The target was a DUF374 domain-containing protein from unclassified candidate division KSB1.

Target sequence: MNLKPKNFVKKLQFYLATHFGWLVIFLLGSTLRLRLEGQKYFEQLSTTGKGIVFALWHGRMLVPIFLHRRQGIVALVSQHLDGEMIAQTLFRLGYQTIRGSSTRGGKEAFHKMVASLKQRKWCAVIPDGPRGPRHHFKPGTVYMAQQSGAYILPLTFSAEKKIQFNSWDRFVLPKPFSKTVVIYGKPFYINPELKGKSLIRLVQQIETQMIKLEKAADAYFSK

Starting nanobody, numbered sequentially along the chain: DVQLVESGGGVVQPGGSLRLSCVASGYSVSLAVMGWYRQAPGKEREKVAHIFKDGSTDYADSAKGRFTISRDESKNTVYLQMNSLRPEDTAAYYCRALIVEAGDDYWGQGTLVTVSS

A model of the two together, with the target as the first chain:
């Protein structure tokens, strides 16, 4: 037996994450004391018959993943190894995935996402991921919504009791049984004719709004 | 635009009571998460109490059992009833309005509370 300890540990970690990560998310999420804010925006969009693009910061995706499980949402996930672990976890939680990012497989993934949205499916995108920088809204999400006629629906969460990792995305892990808020922000519709500086301004407006919602989520239970 | 104006601060002896008021304009207090915060000299601002849209409340450990947050929609006003006051409650008290789904966060100018003999 010539397995290096480091390679065996990585292989075991990958296996455990891909097969049991969904269970950890499900059990943790089931303990949370959830409050929803802005749910009227989601409900209103649900009746329009148009596609919806849920937009979340990379560090604020955990509780929304639990909340929207088993709804057939199509998630855009990177082709990298870490993305494969996420994709398998999402599959077990009742999501569909399209693999690609702005750096790899992006053109094909973009077209598949637009096609899904034109079929009136709900999609999820992380505009600052997979590599950040944090809170930087990459414009692909706006182009996707513009080309499909879908609305962008900002979504975030925070918790009264949480661990916030010192990572590029400042990932938030709620503690079990914590009071937790999920916030739906005001939807954005992207005018099909919008381009140039006006489109850049809209991307910046959406970015600013998503940052404000995250701050409001953190403020909801404490300073 | 949303404005918050606090009043009711003053000097009171230990064991005494005060009622702070925060009159809001530009937005209904029932549609925001309303709160009271305080900042003692040389210390960080800290939560005292929140009242949520559904009327439920949340208190800091230091305030539980002594302070009560409430609101009156007809006057668009939020109150903080402070009983059994202690010298360590001496601080500037600030009203906060959080319009959650807009991500908007508003603060009043503060009202000073001094607890001393």
């Amino acid at each position: 037996m010539n397995l290096k300890p480091k390679n065996f540990v990585k292989k075991l970690q990958f296996y455990l994450a891909t097969h049991f990560g969904w269970l950890v998310i499900f059990l943790l999420g089931s303990t949370l004391r959830l409050r929803l804010e802005g749910q009227k925006y989601f409900e209103q969009l649900s009746t329009t018959g148009k596609g919806i693009v849920f937009a979340l910061w990379h560090g604020r995706m955990l509780v929304p993943i639990f909340l929207h499980r088993r709804q057939g949402i199509v998630a855009l996930v990177s082709q990298h190894l870490d993305g494969e672990m996420i994709a398998q976890t999402l599959f077990r939680l009742g999501y569909q995935t399209i693999r690609g990012s702005s750096t790899r497989g992006g053109k094909e993934a973009f077209h598949k996402m637009v096609a899904s949205l034109k079929q009136r499916k709900w999609c999820a995108v992380i505009p600052d991921g997979p590599r950040g920088p944090r809170h930087h809204f990459k414009p692909g999400t706006v182009y996707m919504a513009q080309q499909s006629g879908a609305y962008i629906l900002p979504l975030t969460f925070s918790a009264e009791k949480k661990i916030q990792f010192n990572s590029w995305d400042r990932f938030v892990l709620p503690k079990p049984f914590s009071k937790t808020v999920v916030i739906y922000g005001k939807p954005f519709y992207i005018n099909p004719e919008l381009k140039g500086k006006s489109l850049i301004r809209l991307v910046q407006q959406i970015e600013t709004q998503m940052i404000k919602l995250e701050k409001a989520a953190d403020a909801y239970f404490s300073k | 635009d949303v404005q918050l104006v606090e009043s009711g601060g003053g000097v009171v002896q230990p064991g005494g009571s005060l009622r702070l008021s925060c009159v809001a304009s530009g937005y209904s207090v029932s549609l925001a998460v309303m709160g009271w915060y305080r900042q003692a000299p040389g210390k960080e601002r800290e939560k005292v109490a929140h009242i949520f849209k559904d009327g439920s409340t949340d208190y800091a450990d230091s305030a539980k059992g002594r302070f009560t947050i409430s609101r009156d929609e007809s006057k668009n006003t939020v109150y903080l009833q402070m009983n059994s006051l202690r010298p360590e409650d001496t601080a500037a008290y600030y009203c906060r309005a959080l319009i959650v789904e807009a991500g908007d966060d508003y603060w009043g100018q503060g009202t000073l509370v001094t607890v001393s003999s």

All structures and binding outcomes described here were computed rather than measured.

The first step made the edit G103A in CDR3 of the starting nanobody, the initial template. The glycine had only grazed target Q209, K212, L213 and A216. Predicted binding was weaker. The alanine rested against target K212 and L213, and binder E101 gained a salt bridge to target K40. However, binder A102 lost its backbone hydrogen bond to target Q209, and binder D104 its salt bridge to target K212, suggesting that the methyl group displaced the loop.

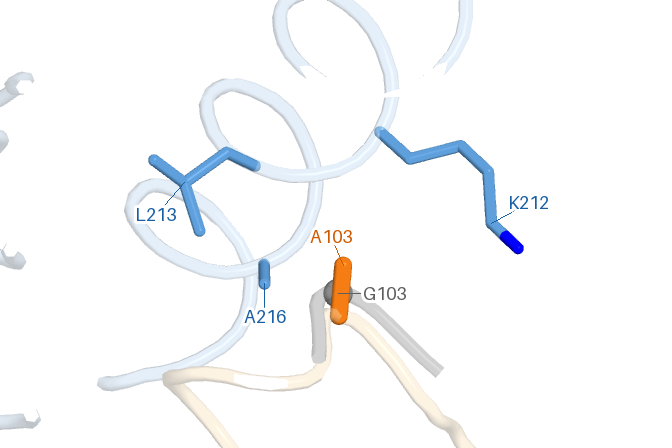
G103A beside target K212, L213 and A216, with the old residue gray, the new one orange and target residues blue. Here and below, any dashes link polar atoms that lie close in one sampled model; the text follows the consensus of the predictions, so the two can differ.

V100I lengthened a CDR3 valine that lay against target E37, I183 and Y220. The calculation strongly disfavored it. Isoleucine touched the same residues, but binder H50 lost its hydrogen bond to the backbone of target Y220. The site probably had little room for extra bulk.

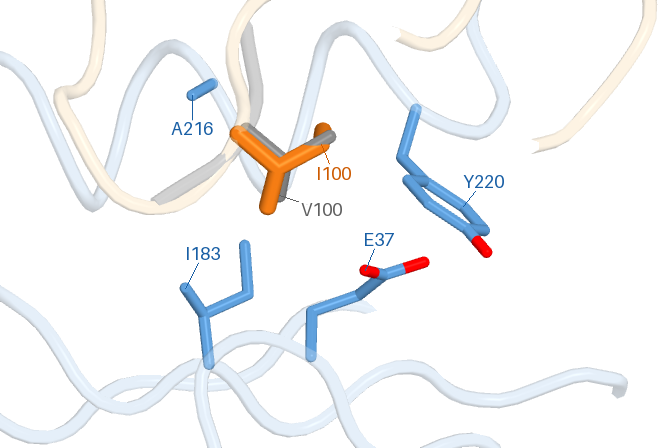
V100I with target E37, I183, A216 and Y220.

V100P replaced the same valine, next to target E37, I183 and Y220. The edit was predicted to strengthen binding, and this design became the template. Proline retained those contacts, while binder framework residue K47 gained one with target S222. The compact ring may have steadied the loop without crowding the site.

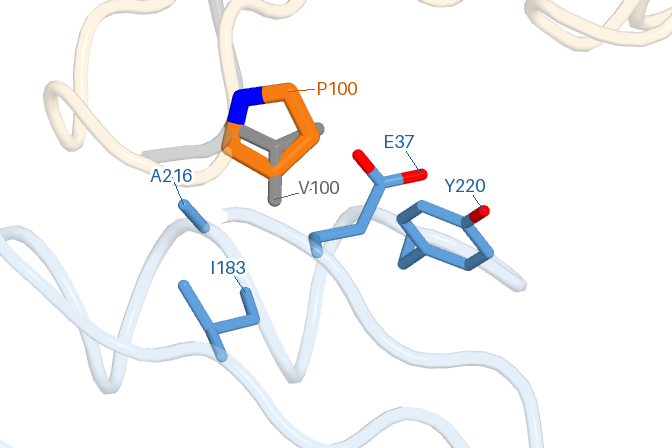
V100P with target E37, I183, A216 and Y220.

In CDR2, F52Y added a hydroxyl to a ring that contacted target R35, Y220 and F221. Predicted binding was essentially unchanged, and the template stood. Tyrosine kept these contacts and hydrogen-bonded to the Y220 backbone, but binder D54 lost its salt bridge to target R35, possibly offsetting the gain.

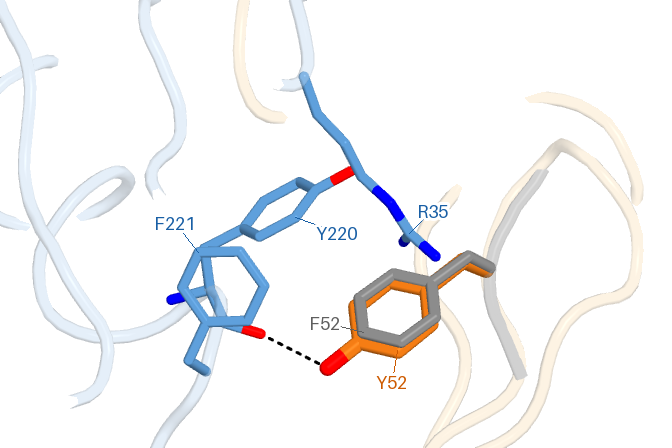
F52Y with target R35, Y220 and F221.

The next step combined P100I and G103A. The proline had sat against target E37, I183 and Y220, and the glycine had skimmed the target helix spanning Q209 to A216. The pair came out far behind in the prediction. No reliable binding pose emerged, consistent with the earlier penalties for added bulk at each position.

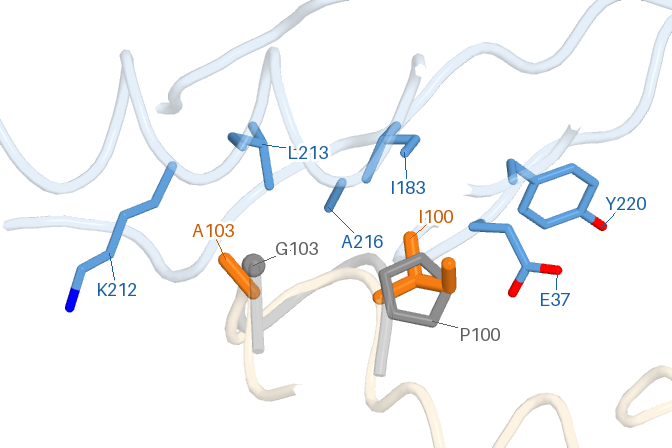
P100I and G103A with target E37, I183, K212, L213, A216 and Y220.

G103A was then made alone on the P100 template, where the glycine lightly touched target Q209, K212, L213 and A216. It was again predicted to impair binding. Alanine met K212 and L213, and binder R96 gained contact with target A219, but salt bridges from binder D104 to target K212 and binder D54 to target R35 disappeared. The repeated loss at D104 suggested that glycine helped position its acidic neighbor.

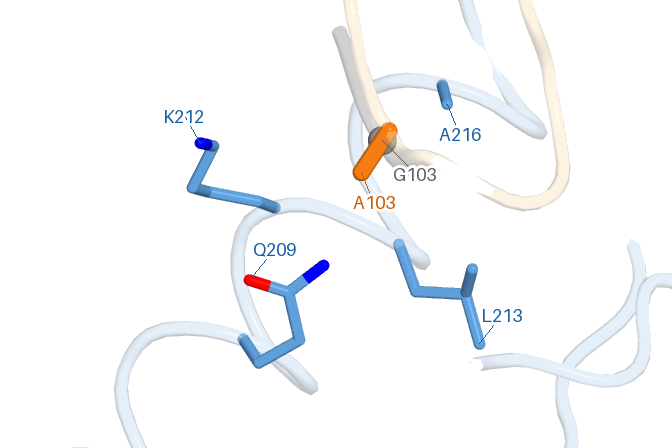
G103A with target Q209, K212, L213 and A216.

F52H and R96S together altered the ring lying against target R35, Y220 and F221 and a CDR3 arginine hydrogen-bonded to target S222. Predicted binding was much weaker. Histidine hydrogen-bonded to R35 and still touched Y220 but not F221, while serine made no lasting contact. Either loss may have outweighed a new hydrogen bond from binder K47 to the target F221 backbone.

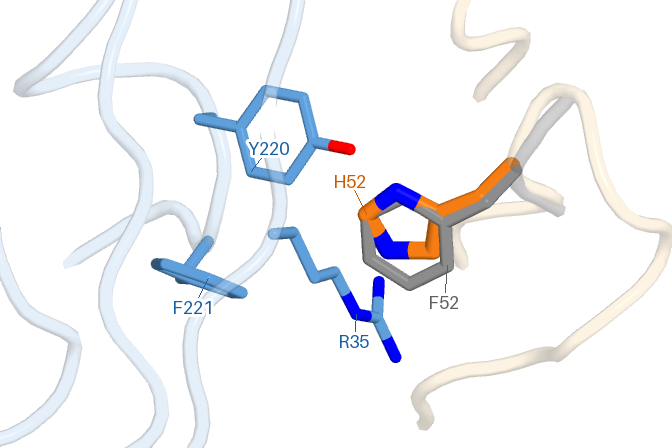
F52H with target R35, Y220 and F221.

K53R and L98I changed a CDR2 lysine salt-bridged to target E37 and a CDR3 leucine touching target A216, A219 and Y220. The calculation disfavored the pair. Arginine preserved the salt bridge, whereas isoleucine reached only the two alanines. Losing hydrophobic contact with Y220 was a plausible cause, although neither edit was tested alone.

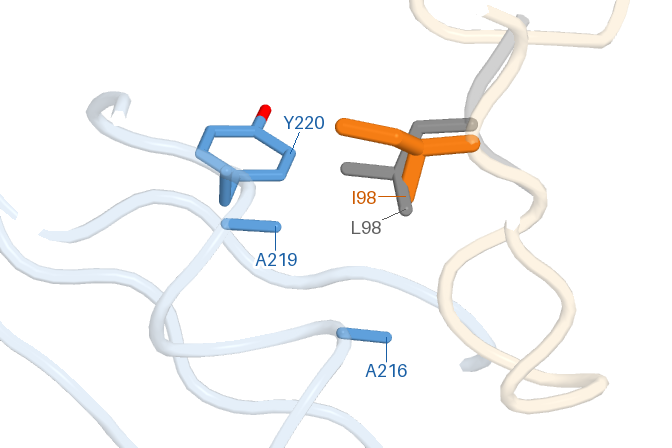
L98I with target A216, A219 and Y220.

D54G and S56Q replaced CDR2 residues that held target R35 through a salt bridge and a hydrogen bond, respectively. The step was predicted to weaken binding greatly. Neither new residue engaged the target steadily. Binder H50 also lost its bond to target Y220, and binder F52 its contact with target F221, suggesting a wider disturbance of CDR2.

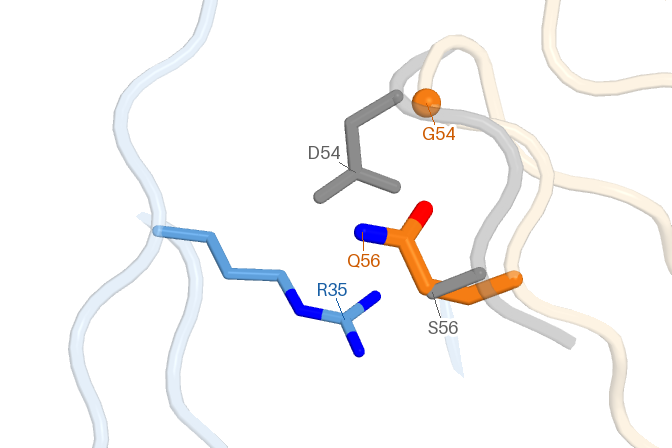
D54G and S56Q with target R35.

K53S shortened the lysine that lay along target E37 and paired with its charge. This design came out far behind in the prediction. Serine scarcely reached E37, and binder K47 lost contact with target S222. A long, positive side chain appeared important opposite this glutamate.

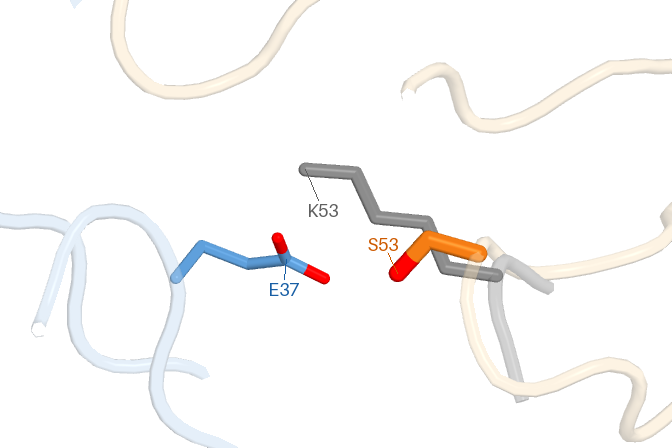
K53S with target E37.

L98P was paired with E101D. The leucine had covered target A216, A219 and Y220, while the glutamate had touched target G38 and Y41, close to the like-charged target E37. The calculation strongly disfavored the pair and could not place the nanobody with confidence. Proline may have distorted the CDR3 backbone, or aspartate may have been too short to keep the glutamate's contacts.

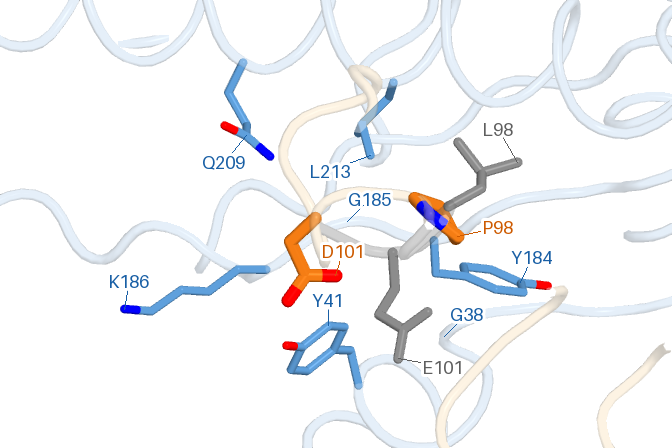
L98P and E101D laid onto the template's pose, with target G38, Y41, Y184, G185, K186, Q209 and L213.

R96Q and P100L replaced the arginine bonded to target S222 and the proline nestled against target E37, I183 and Y220. Predicted binding was far weaker, with no dependable pose. Crowding by leucine would fit the earlier result for isoleucine at position 100, but loss of the arginine could also have contributed.

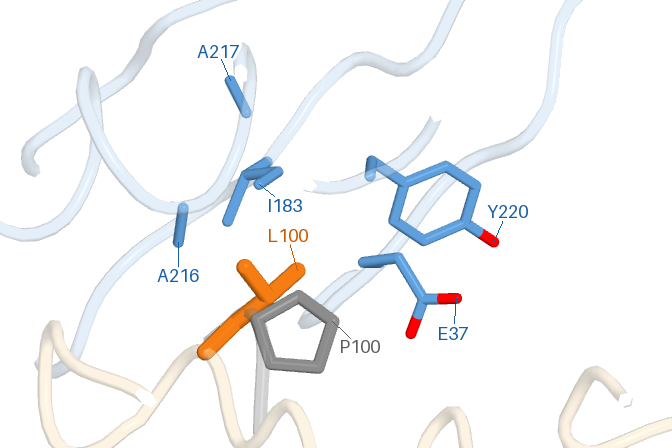
P100L laid onto the template's pose, with target E37, I183, A216, A217 and Y220.

F52Y was next combined with D105E in CDR3. The phenylalanine had contacted target R35, Y220 and F221, and the aspartate had just brushed target A219. The pair came out ahead in the prediction, and both edits joined V100P in the template. The new side chains kept much the same contacts. Binder K47 gained a hydrogen bond to the target F221 backbone and binder H50 settled against F221, while binder D54 lost its salt bridge to target R35. Since F52Y alone had been neutral, D105E probably contributed, by itself or together with the tyrosine, although its marginal contact did not explain how.

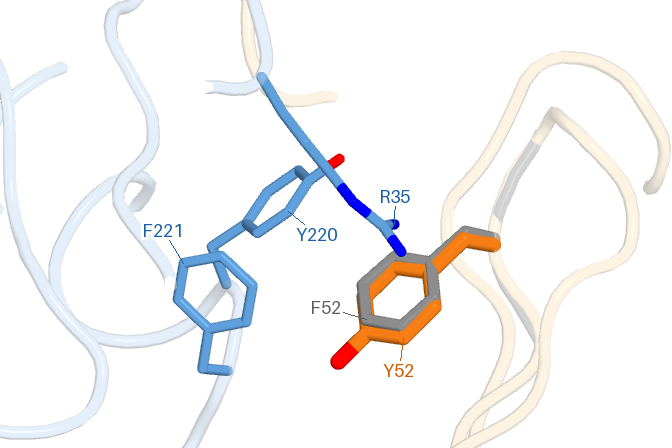
F52Y with target R35, Y220 and F221.

S56N exchanged the serine hydrogen-bonded to target R35 for a larger polar residue. The design came out about level in the prediction and was not carried forward. Asparagine hardly touched R35, and binder K47 lost a backbone hydrogen bond with target K223. Neither bond seemed essential in this setting.

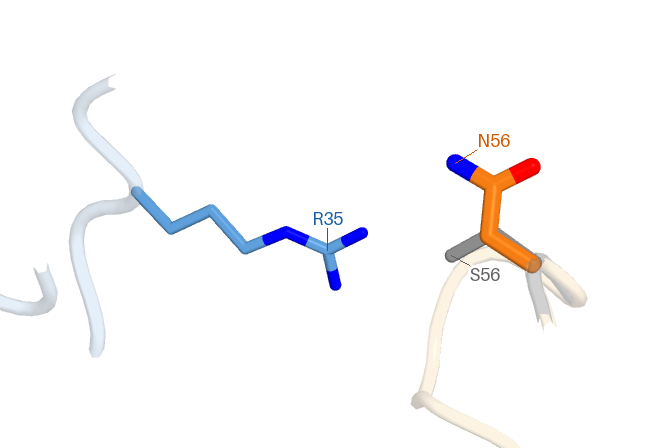
S56N with target R35.

E101M and A102L put larger hydrophobic groups in CDR3, where the glutamate had contacted target G38 and Y41 and the alanine backbone had hydrogen-bonded to target Q209. The pair was predicted to impair binding severely, and no trustworthy pose was found. Any benefit of removing a negative charge near target E37 may have been outweighed by leucine's bulk or an altered loop shape.

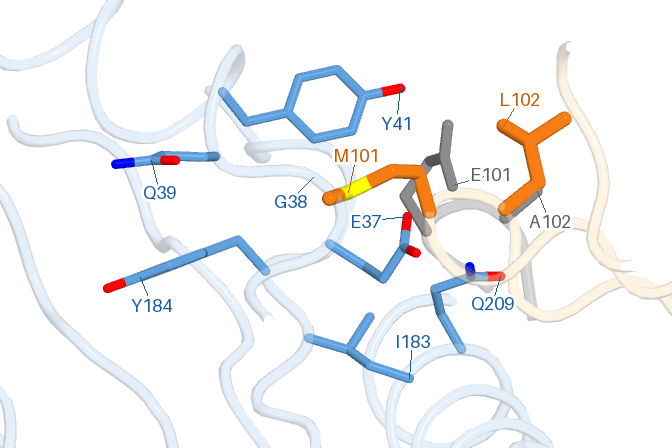
E101M and A102L laid onto the template's pose, with target E37, G38, Q39, Y41, I183, Y184 and Q209.

Y52I and K53N replaced the ring resting on target R35, Y220 and F221 and the lysine paired with target E37. Predicted binding was much weaker. Isoleucine touched only R35, and asparagine offered E37 a hydrogen bond instead of a salt bridge. Binder H50 and K47 also lost their hydrogen bonds to the target backbone at Y220, F221 and K223. Removing both ring and charge probably loosened this side of the interface.

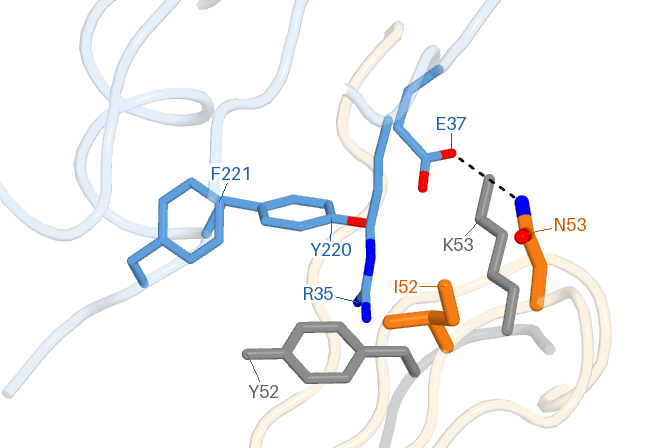
Y52I and K53N with target R35, E37, Y220 and F221.

The best design carried F52Y, V100P and D105E. Its interface was confidently modelled, and its predicted binding was much stronger than that of the starting nanobody.

Final sequence: DVQLVESGGGVVQPGGSLRLSCVASGYSVSLAVMGWYRQAPGKEREKVAHIYKDGSTDYADSAKGRFTISRDESKNTVYLQMNSLRPEDTAAYYCRALIPEAGDEYWGQGTLVTVSS

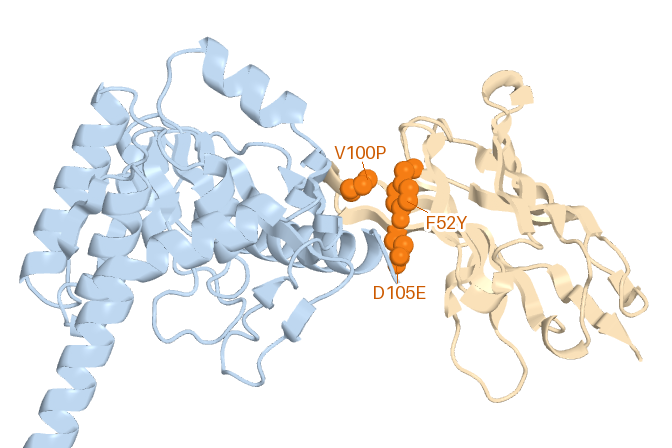
The final complex, with the target pale blue, the binder pale orange and the side chains changed by F52Y, V100P and D105E as orange spheres.

Overall, the predictions favored a binder that surrounded target Y220 with V33, an aromatic ring at 52, leucine at 98 and a compact residue at 100, preferably proline. Binder H50 and K47 held the target's C-terminal backbone, while a positive side chain at binder position 53 and a negative one at 104 complemented target E37 and K212. Glycine was preferred to alanine at 103, and tyrosine at 52 was favored when accompanied by glutamate at 105. Position 56 tolerated asparagine. The calculations argued against added bulk at 100 or 103 and against a short, neutral residue at 53. With less certainty about individual edits, they also disfavored pairs that replaced L98 or R96, put histidine or isoleucine at 52, removed the bonds from both 54 and 56 to target R35, or placed large hydrophobic residues at 101 and 102.